# Side-chain replacements in a minibinder against MsrB

This site on peptide methionine sulfoxide reductase MsrB posed a problem of mixed chemistry. Prolines, aliphatic side chains and a tyrosine lay among charged and polar groups, so a binder had to cover nonpolar surface without leaving buried polar atoms short of partners.

The target sequence was: MRSRNPIAQENDKGDYIIKRSESEWKQKLDPLQFEILRNAGTERAFSGQLYDNKKPGIYYSAATGQPLFLSDAKYDSGCGWPSFFEPVTEGAILYRTDRSHGMIRTEIIDSSSGSHLGHVFDDGPPPTGLRYCMNSAAMIFVGIDEVPPPLVSYYMENYATEKEKDAVKNFPGK

The starting design, a helical minibinder of 65 residues, was: MSAAYRFFLILPPAERRKAERQLMRLYLERRPRMSPEQRREWEEMMRENFGEEALRELLRAAAAQ

Structure prediction before any mutation:
Amino acid sequence: MRSRNPIAQENDKGDYIIKRSESEWKQKLDPLQFEILRNAGTERAFSGQLYDNKKPGIYYSAATGQPLFLSDAKYDSGCGWPSFFEPVTEGAILYRTDRSHGMIRTEIIDSSSGSHLGHVFDDGPPPTGLRYCMNSAAMIFVGIDEVPPPLVSYYMENYATEKEKDAVKNFPGK
Amino acid sequence: MSAAYRFFLILPPAERRKAERQLMRLYLERRPRMSPEQRREWEEMMRENFGEEALRELLRAAAAQ
């Protein structure tokens, strides 16, 4: 995988494979997930269920079931949110400039629906130097010995690219 | 985690019918490897998204394996 610095990158074109109205999303997501995924909310530091998860497995979009991160890319950043140094595949994550709250940050969204995931920073570890800072409520974790839940299974059967299928199939590479 | 259990209700009708058939097939294929909690989650998903009759059909098929 080629290392890239996505800071200040803007590549969201609004063309998602899974498109729904905001009222449809609101009806189907629980209130916290809707606030985070559709209204760009942020859960409190250290409050997410996945912050200290160390199980081997794969993190998927809670909105669509799209694979986002492998557990191999997760690390303890000390920031209070789950942190990853790279996405599972190139193109899984899209980037927008975020000027809210008197800051300039790079928002990360899933490429399948444009749902808000968190932000990416350039203070991460090798090999990428990047910190993908994620809301736990934006993700579904599936352990390597677990059967994927229906949403994840449906995404993988109907929307996954060959690269996404290969990445999931080959993990953990035992 | 119960994220987006009702996702399939918002699919277009033809895609939703296809999803129902696929998820029934996947459940029956994978059911032997599922924990009881995972089975309950899938079965509740079928009921919530596709109705009581779909759930009864799924359970009848599982019993016939």

Every structure and outcome here came from computation, not from an assay. Each candidate was made from the best design so far, called the baseline, and compared with it.

## R6Q

With R6Q, the binder was predicted to bind about as readily as before. R6, in the binder's first helix, only grazed target K28, and glutamine made similarly faint contact with target Q27 and K28. Binder I10 lost its backbone hydrogen bond to target R20, and binder L11 came off target Y154. The positive charge seemed dispensable, but the baseline stayed as it was.

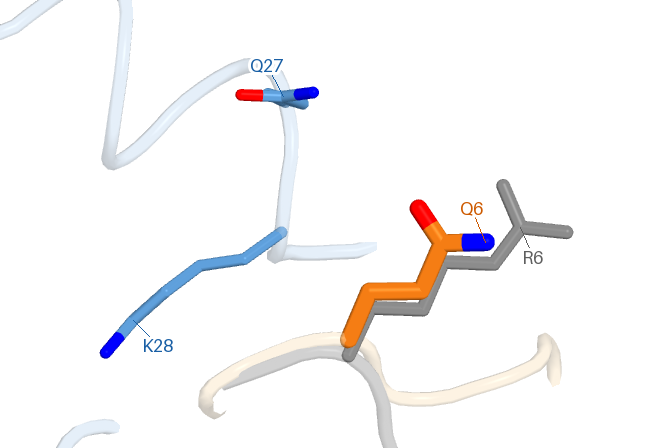
R6Q is shown beside target Q27 and K28, with the old side chain in gray, the new one in orange and target residues in blue. Only one of the repeated predictions is pictured each time, with dashes for its possible hydrogen bonds; the discussion ignores those that don't recur across predictions.

## E41K

For E41K, the computed verdict on binding was no real change. E41, in the binder's third helix, had brushed target P149, while lysine found no steady partner. The binder's I10 hydrogen bond and L11 packing were again lost. The charge reversal was probably tolerated because this position was peripheral, and it was not kept.

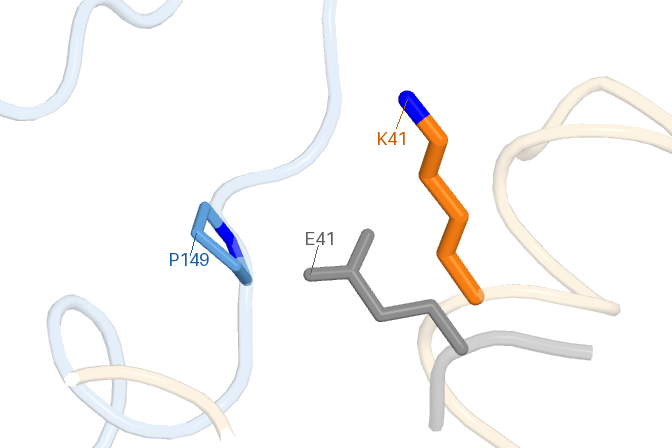
E41K is shown with target P149.

## A4E

When A4E was introduced into the baseline, predicted binding held steady. This binder loop alanine had lightly touched target Q33, A62 and L151, whereas the longer glutamate packed against target P149 and L151. The cost of placing a carboxylate near nonpolar groups may have cancelled the added packing. Alanine stayed.

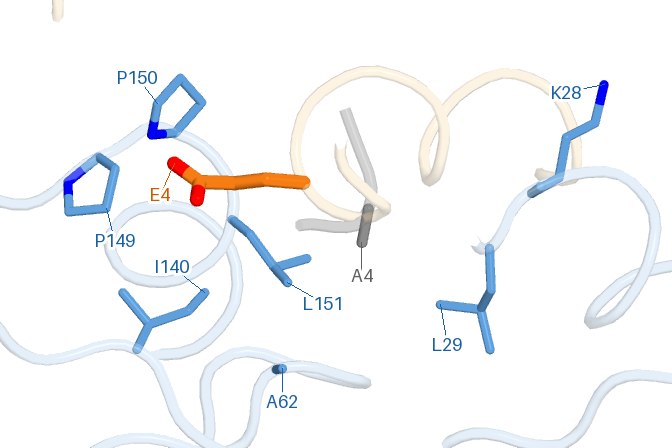
A4E is shown among target residues including A62, P149 and L151.

## L26K

With L26K applied, association with the target was expected to weaken sharply. L26, in the binder's second helix, had rested against target E157, and the lysine variant could not be placed reliably on the target. A lysine near a glutamate might suggest a salt bridge, but there was no dependable structure to show one or to explain the loss. The replacement was dropped.

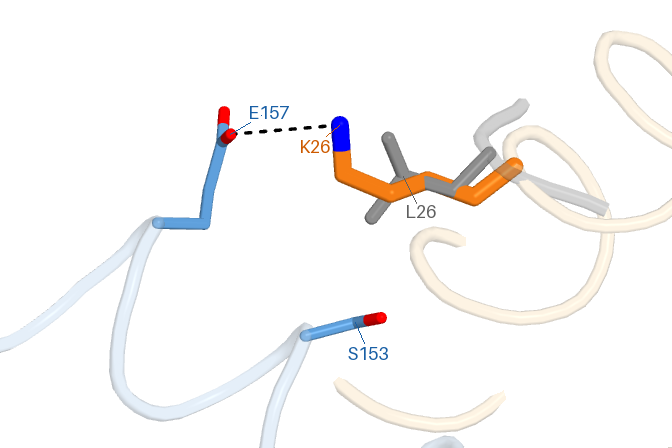
L26K is shown with target S153 and E157.

## L26Y

Carrying L26Y, the binder was predicted to attach less firmly. Tyrosine lay against target S153 instead of leucine's partner, target E157. Since both a flexible cation and a large aromatic ring fared worse, a compact aliphatic side chain seemed to suit this spot, and leucine remained.

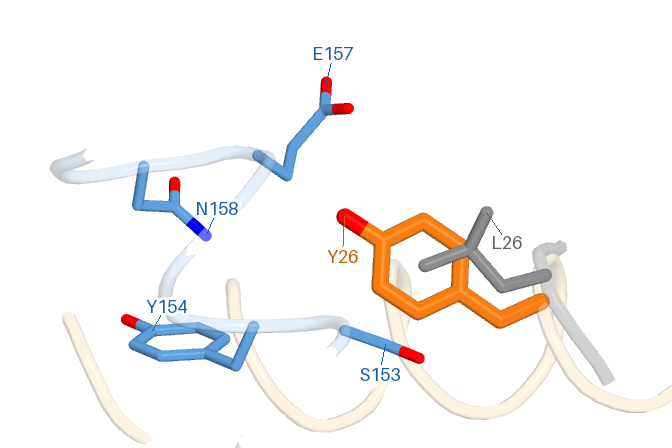
L26Y is shown with target S153, Y154, E157 and N158.

## L23W

With L23W, the modelled binder bound far less readily. L23, in the binder's second helix, had packed against target P150, and tryptophan left no trustworthy bound arrangement. The indole may have been too bulky for the interface or for the binder's own core, although no contacts were available to confirm that. The baseline was unchanged.

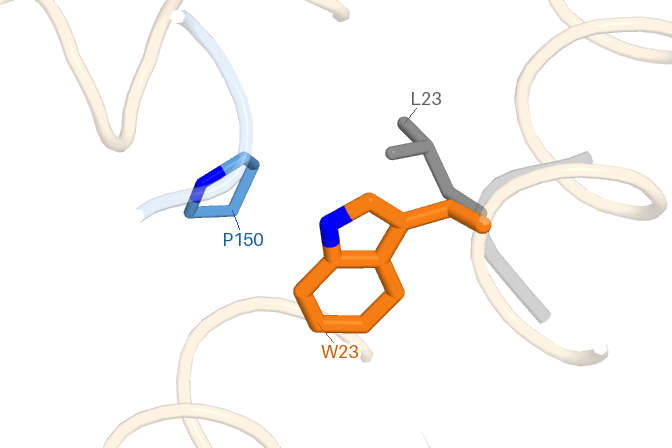
L23W is shown with target P150.

## A3S

For A3S, the predicted verdict was improvement. In the loop at the binder's N terminus, alanine had only skimmed target Q33 and A62, whereas serine settled against target L29. Meanwhile, binder E15 lost its hydrogen bonds to target Y154 and Y159. A small polar residue may have seated this end of the chain better, but the contacts did not clearly explain the gain. A3S entered the baseline.

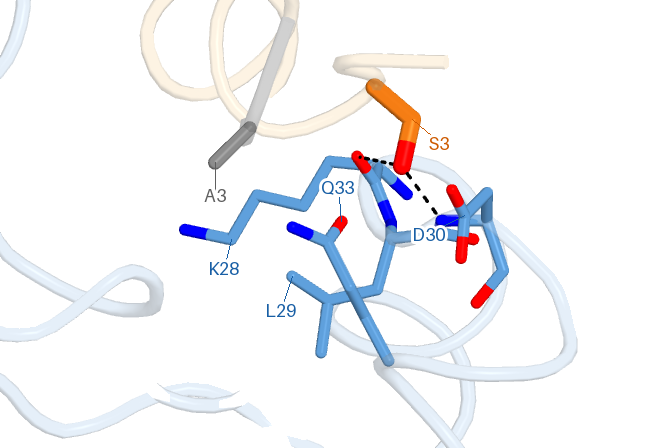
A3S is shown near target K28, L29, D30 and Q33, with the old binder laid onto the new pose.

## Q22H

When Q22H was introduced into the baseline, predicted binding declined steeply. Q22, in the binder's second helix, had formed a hydrogen bond with target N158. Histidine leaned on target Y154 and E157 but did not make that bond. Its shorter, stiffer side chain probably could not reproduce the reach and geometry of the glutamine amide, so glutamine was retained.

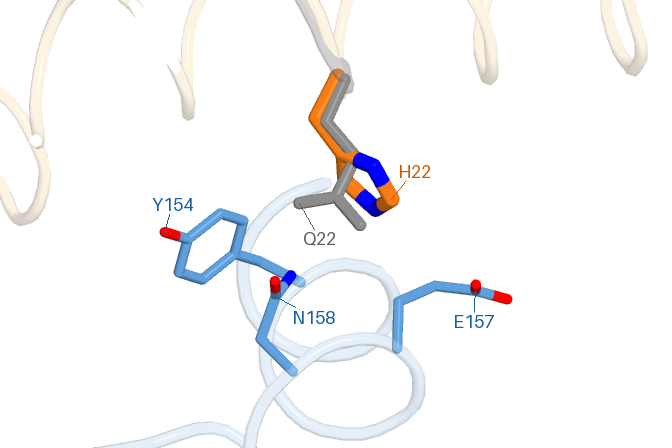
Q22H is shown with target Y154, E157 and N158.

## I10S/Q38M

With I10S/Q38M applied, the hold on the target was expected to strengthen. In the binder's first helix, I10 had lain against target R20, E24 and K28, while serine both touched and hydrogen-bonded to target R20. In the third helix, binder Q38 had hydrogen-bonded to the backbone of target V147, and methionine instead packed against target P149. Binder Y5 also gained contact with target K28, and binder F7 with target R20.

Both changes made chemical sense, with a hydroxyl facing charged residues and a nonpolar chain facing a proline ring. Neither was tested alone, so the credit belonged to the pair, and both were carried forward.

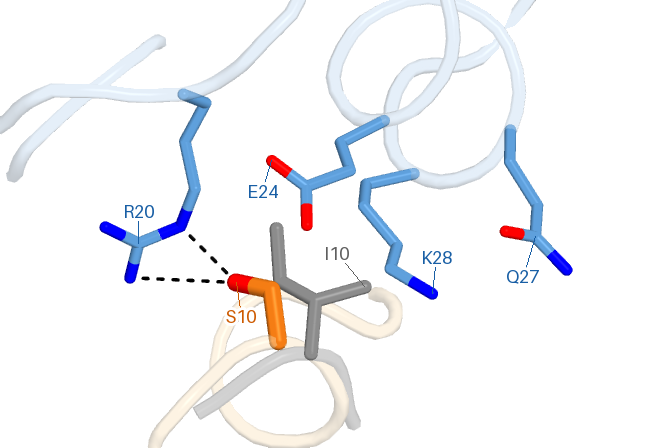
I10S is shown with target R20, E24, Q27 and K28.

## F7Y

Carrying F7Y, the binder was predicted to attach about as firmly as the baseline. F7, in its first helix, had contacted target I18, R20, L151 and Y154. Tyrosine kept the last two and exchanged the others for target K28. Binder Y5 also lost its packing against target K28 and L29 and its hydrogen bond to the backbone of target A63. The added hydroxyl apparently offered no net benefit, and phenylalanine stayed.

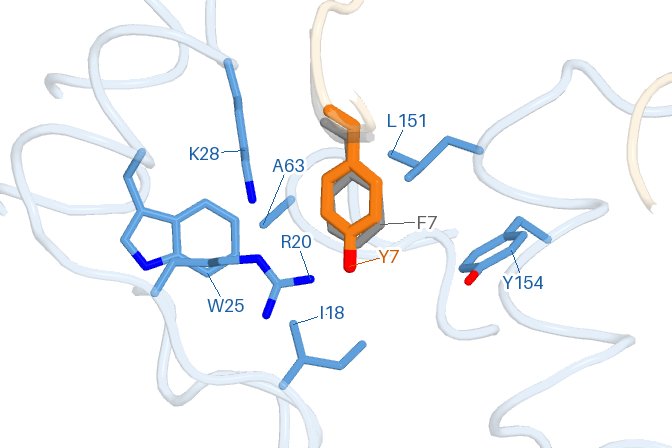
F7Y is shown among target residues including I18, R20, K28, L151 and Y154.

## F8M

With F8M, the binder was predicted to bind less readily. F8, in its first helix, had packed against target Y154, but methionine only grazed target K28. The binder shifted, bringing its F7 onto target P150 and taking its Y5 off target K28, L29 and A63. The rigid ring probably helped set the docking geometry in a way that a flexible chain could not. F8M was set aside.

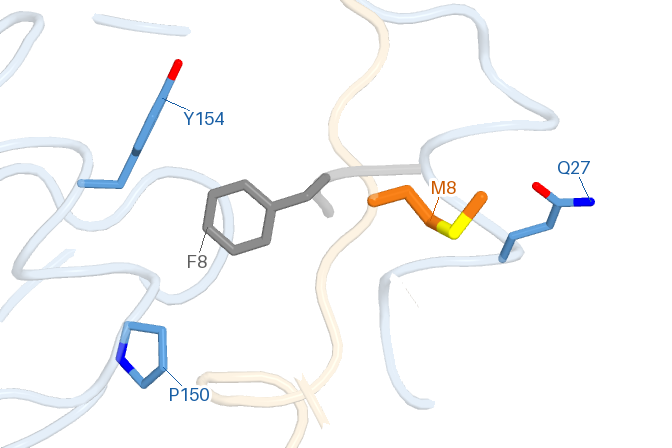
F8M is shown with target Q27, P150 and Y154.

## W42I

For W42I, the computed verdict was severe impairment. W42, in the binder's third helix, had covered target P149, P150 and S153 while hydrogen-bonding to the backbone of target P148. Isoleucine scarcely reached target V147, and the binder moved. Its S3 gained hydrogen bonds to target D30 and the backbone of target K28, and its A4 met target P149, while its Y5 lost the same three partners as before.

The new contacts did not compensate. An indole offers both a broad face for proline rings and an NH for a backbone carbonyl, and isoleucine's lack of either probably explained the loss. Tryptophan remained.

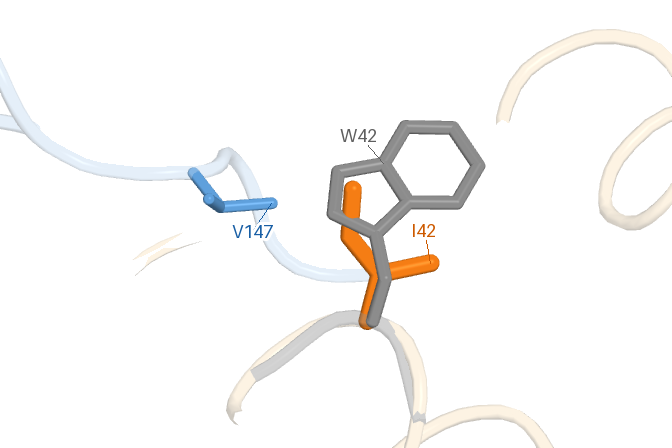
W42I is shown near target V147, with the old binder laid onto the new pose.

## F7E/L11M

When F7E/L11M was introduced into the baseline, predicted binding held roughly steady. Glutamate gave up the ring's contacts with target I18 and Y154, kept target L151, and formed salt bridges with target R20 and K28. In the binder's following loop, L11 had only brushed target R20 and Y154, whereas methionine packed against that tyrosine. Binder Y5 again came away from target K28, L29 and A63.

The salt bridges, the methionine or both may have made up for the missing ring, but their effects could not be separated. The pair was not adopted.

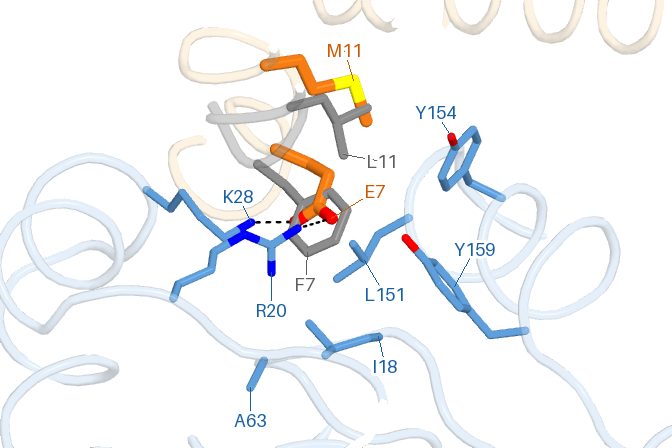
F7E/L11M is shown among target residues including R20, K28, L151 and Y154.

## R30I

With R30I applied, association with the target was expected to weaken greatly. R30, in the binder's second helix, had packed against target V147, hydrogen-bonded to target S153 and formed a salt bridge with target E157. No reliable complex emerged with isoleucine. A short, branched hydrocarbon could supply neither polar interaction, which was a likely cause of the decline. Arginine was kept.

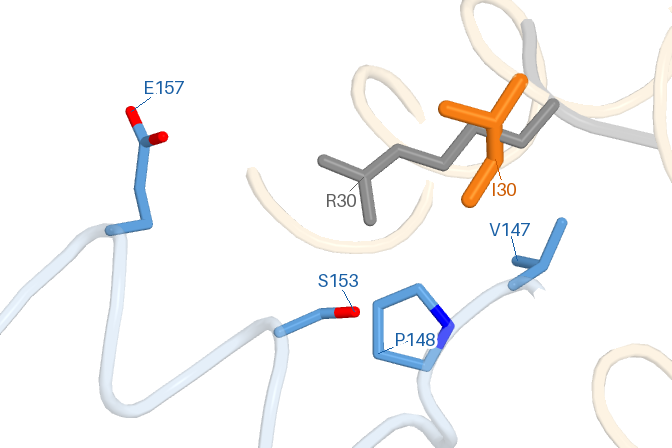
R30I is shown with target V147, P148, S153 and E157.

## F7N

Carrying F7N, the binder was predicted to attach less firmly. Asparagine touched target K28 and L151, with a backbone hydrogen bond to that lysine, but lost the ring's packing against target I18, R20 and Y154. Binder Y5 lost its contacts with target K28, L29 and A63 too, although that had also happened in the two neutral candidates at position 7.

Those two had covered target Y154 with either a tyrosine at binder position 7 or a methionine at position 11, and one had added salt bridges. Asparagine probably offered too little in exchange for the ring, and it was dropped.

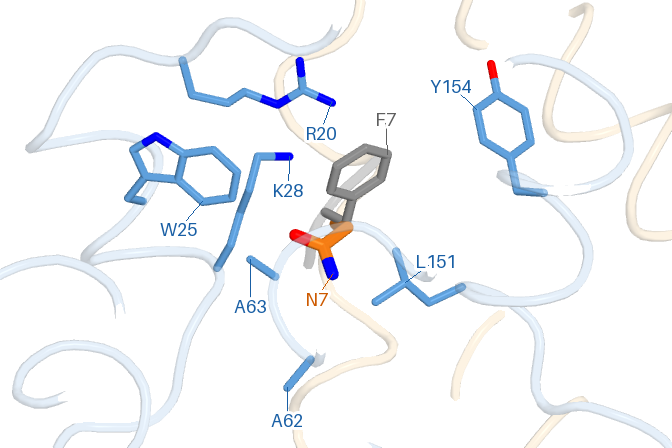
F7N is shown among target residues including R20, K28, L151 and Y154.

## Y5D

With Y5D, the modelled binder bound more readily. Y5, in its first helix, had packed against target K28, L29 and L151 and hydrogen-bonded to the backbone of target A63. Aspartate made no lasting contact. Binder F7 gained target K28, while binder L23 came off target P150.

The contacts alone did not explain the gain. Removing the tyrosine may have let binder F7 settle better, or aspartate may have stabilized the start of the helix, where negative charge is generally favorable. Y5D joined the baseline.

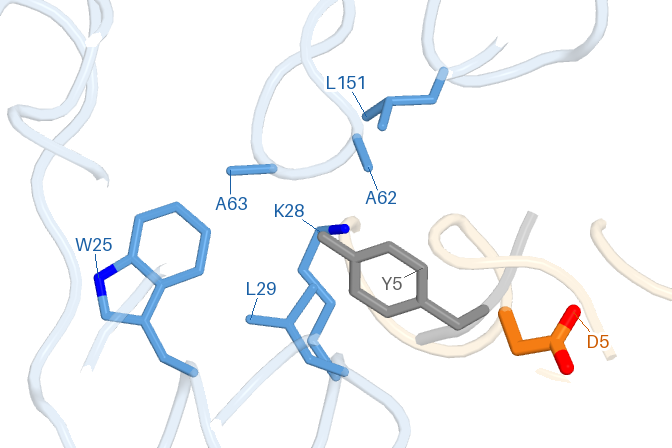
Y5D is shown among target residues including K28, L29, A63 and L151.

## L26M/M34F

For L26M/M34F, the predicted verdict was impairment. In this baseline, binder L26 only skimmed target S153 and E157, and methionine packed against both. At binder loop position 34, phenylalanine rested on target V147 just as methionine had. These contacts gave no clear reason for the decline, and neither replacement could be blamed alone. The pair was not kept.

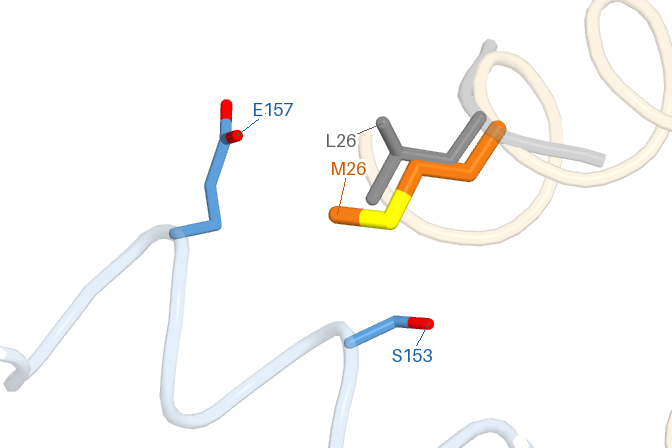
L26M is shown with target S153 and E157.

## The design carrying A3S/Y5D/I10S/Q38M

The best design carried A3S/Y5D/I10S/Q38M and was predicted to bind far better than the starting one, with a confidently modelled interface.

Its sequence was: MSSADRFFLSLPPAERRKAERQLMRLYLERRPRMSPEMRREWEEMMRENFGEEALRELLRAAAAQ

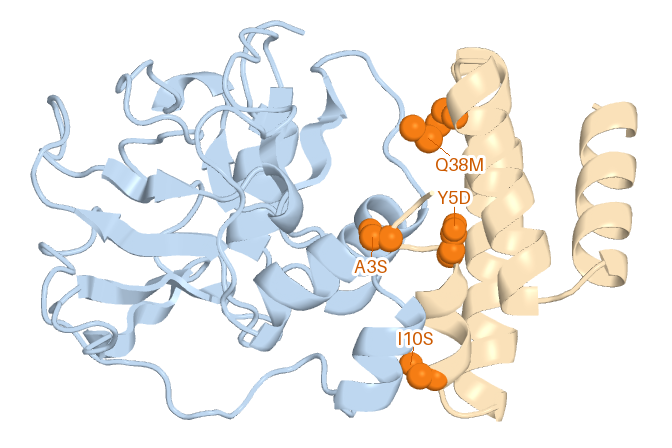
The whole final complex is shown with the target in pale blue, the binder in pale orange and the side chains that differ from the start as orange spheres.

## What the predictions favored at this site

Over the target's stretch from V147 to P150, the predictions favored broad, mostly nonpolar cover. Binder W42 supplied an aromatic face and a hydrogen bond to the target backbone, flanked by binder M34, M38 and M45, with binder R33 also against target V147. Around target L151 and Y154, they favored rings at binder positions 7 and 8, with binder A19 and L23 also touching the tyrosine. Position 7 tolerated tyrosine, or glutamate when accompanied by L11M.

The polar parts of the site appeared to need partners of the proper reach: binder Q22 for target N158, and binder R30 for target S153. Binder R25 formed a salt bridge with target E157, although it was never varied. Binder S10 hydrogen-bonded to target R20 and was favored together with M38. Near the binder's N terminus, serine at position 3 and aspartate at position 5 each helped, the latter without any steady target contact.

The predictions argued most strongly against W42I, R30I, Q22H, L23W and L26K, and also against F7N, F8M, L26Y and the L26M/M34F pair. Overall, they favored preserving the binder's aromatic packing, its well-placed hydrogen bonds and its leucines at positions 23 and 26 over simply adding bulk or contacts.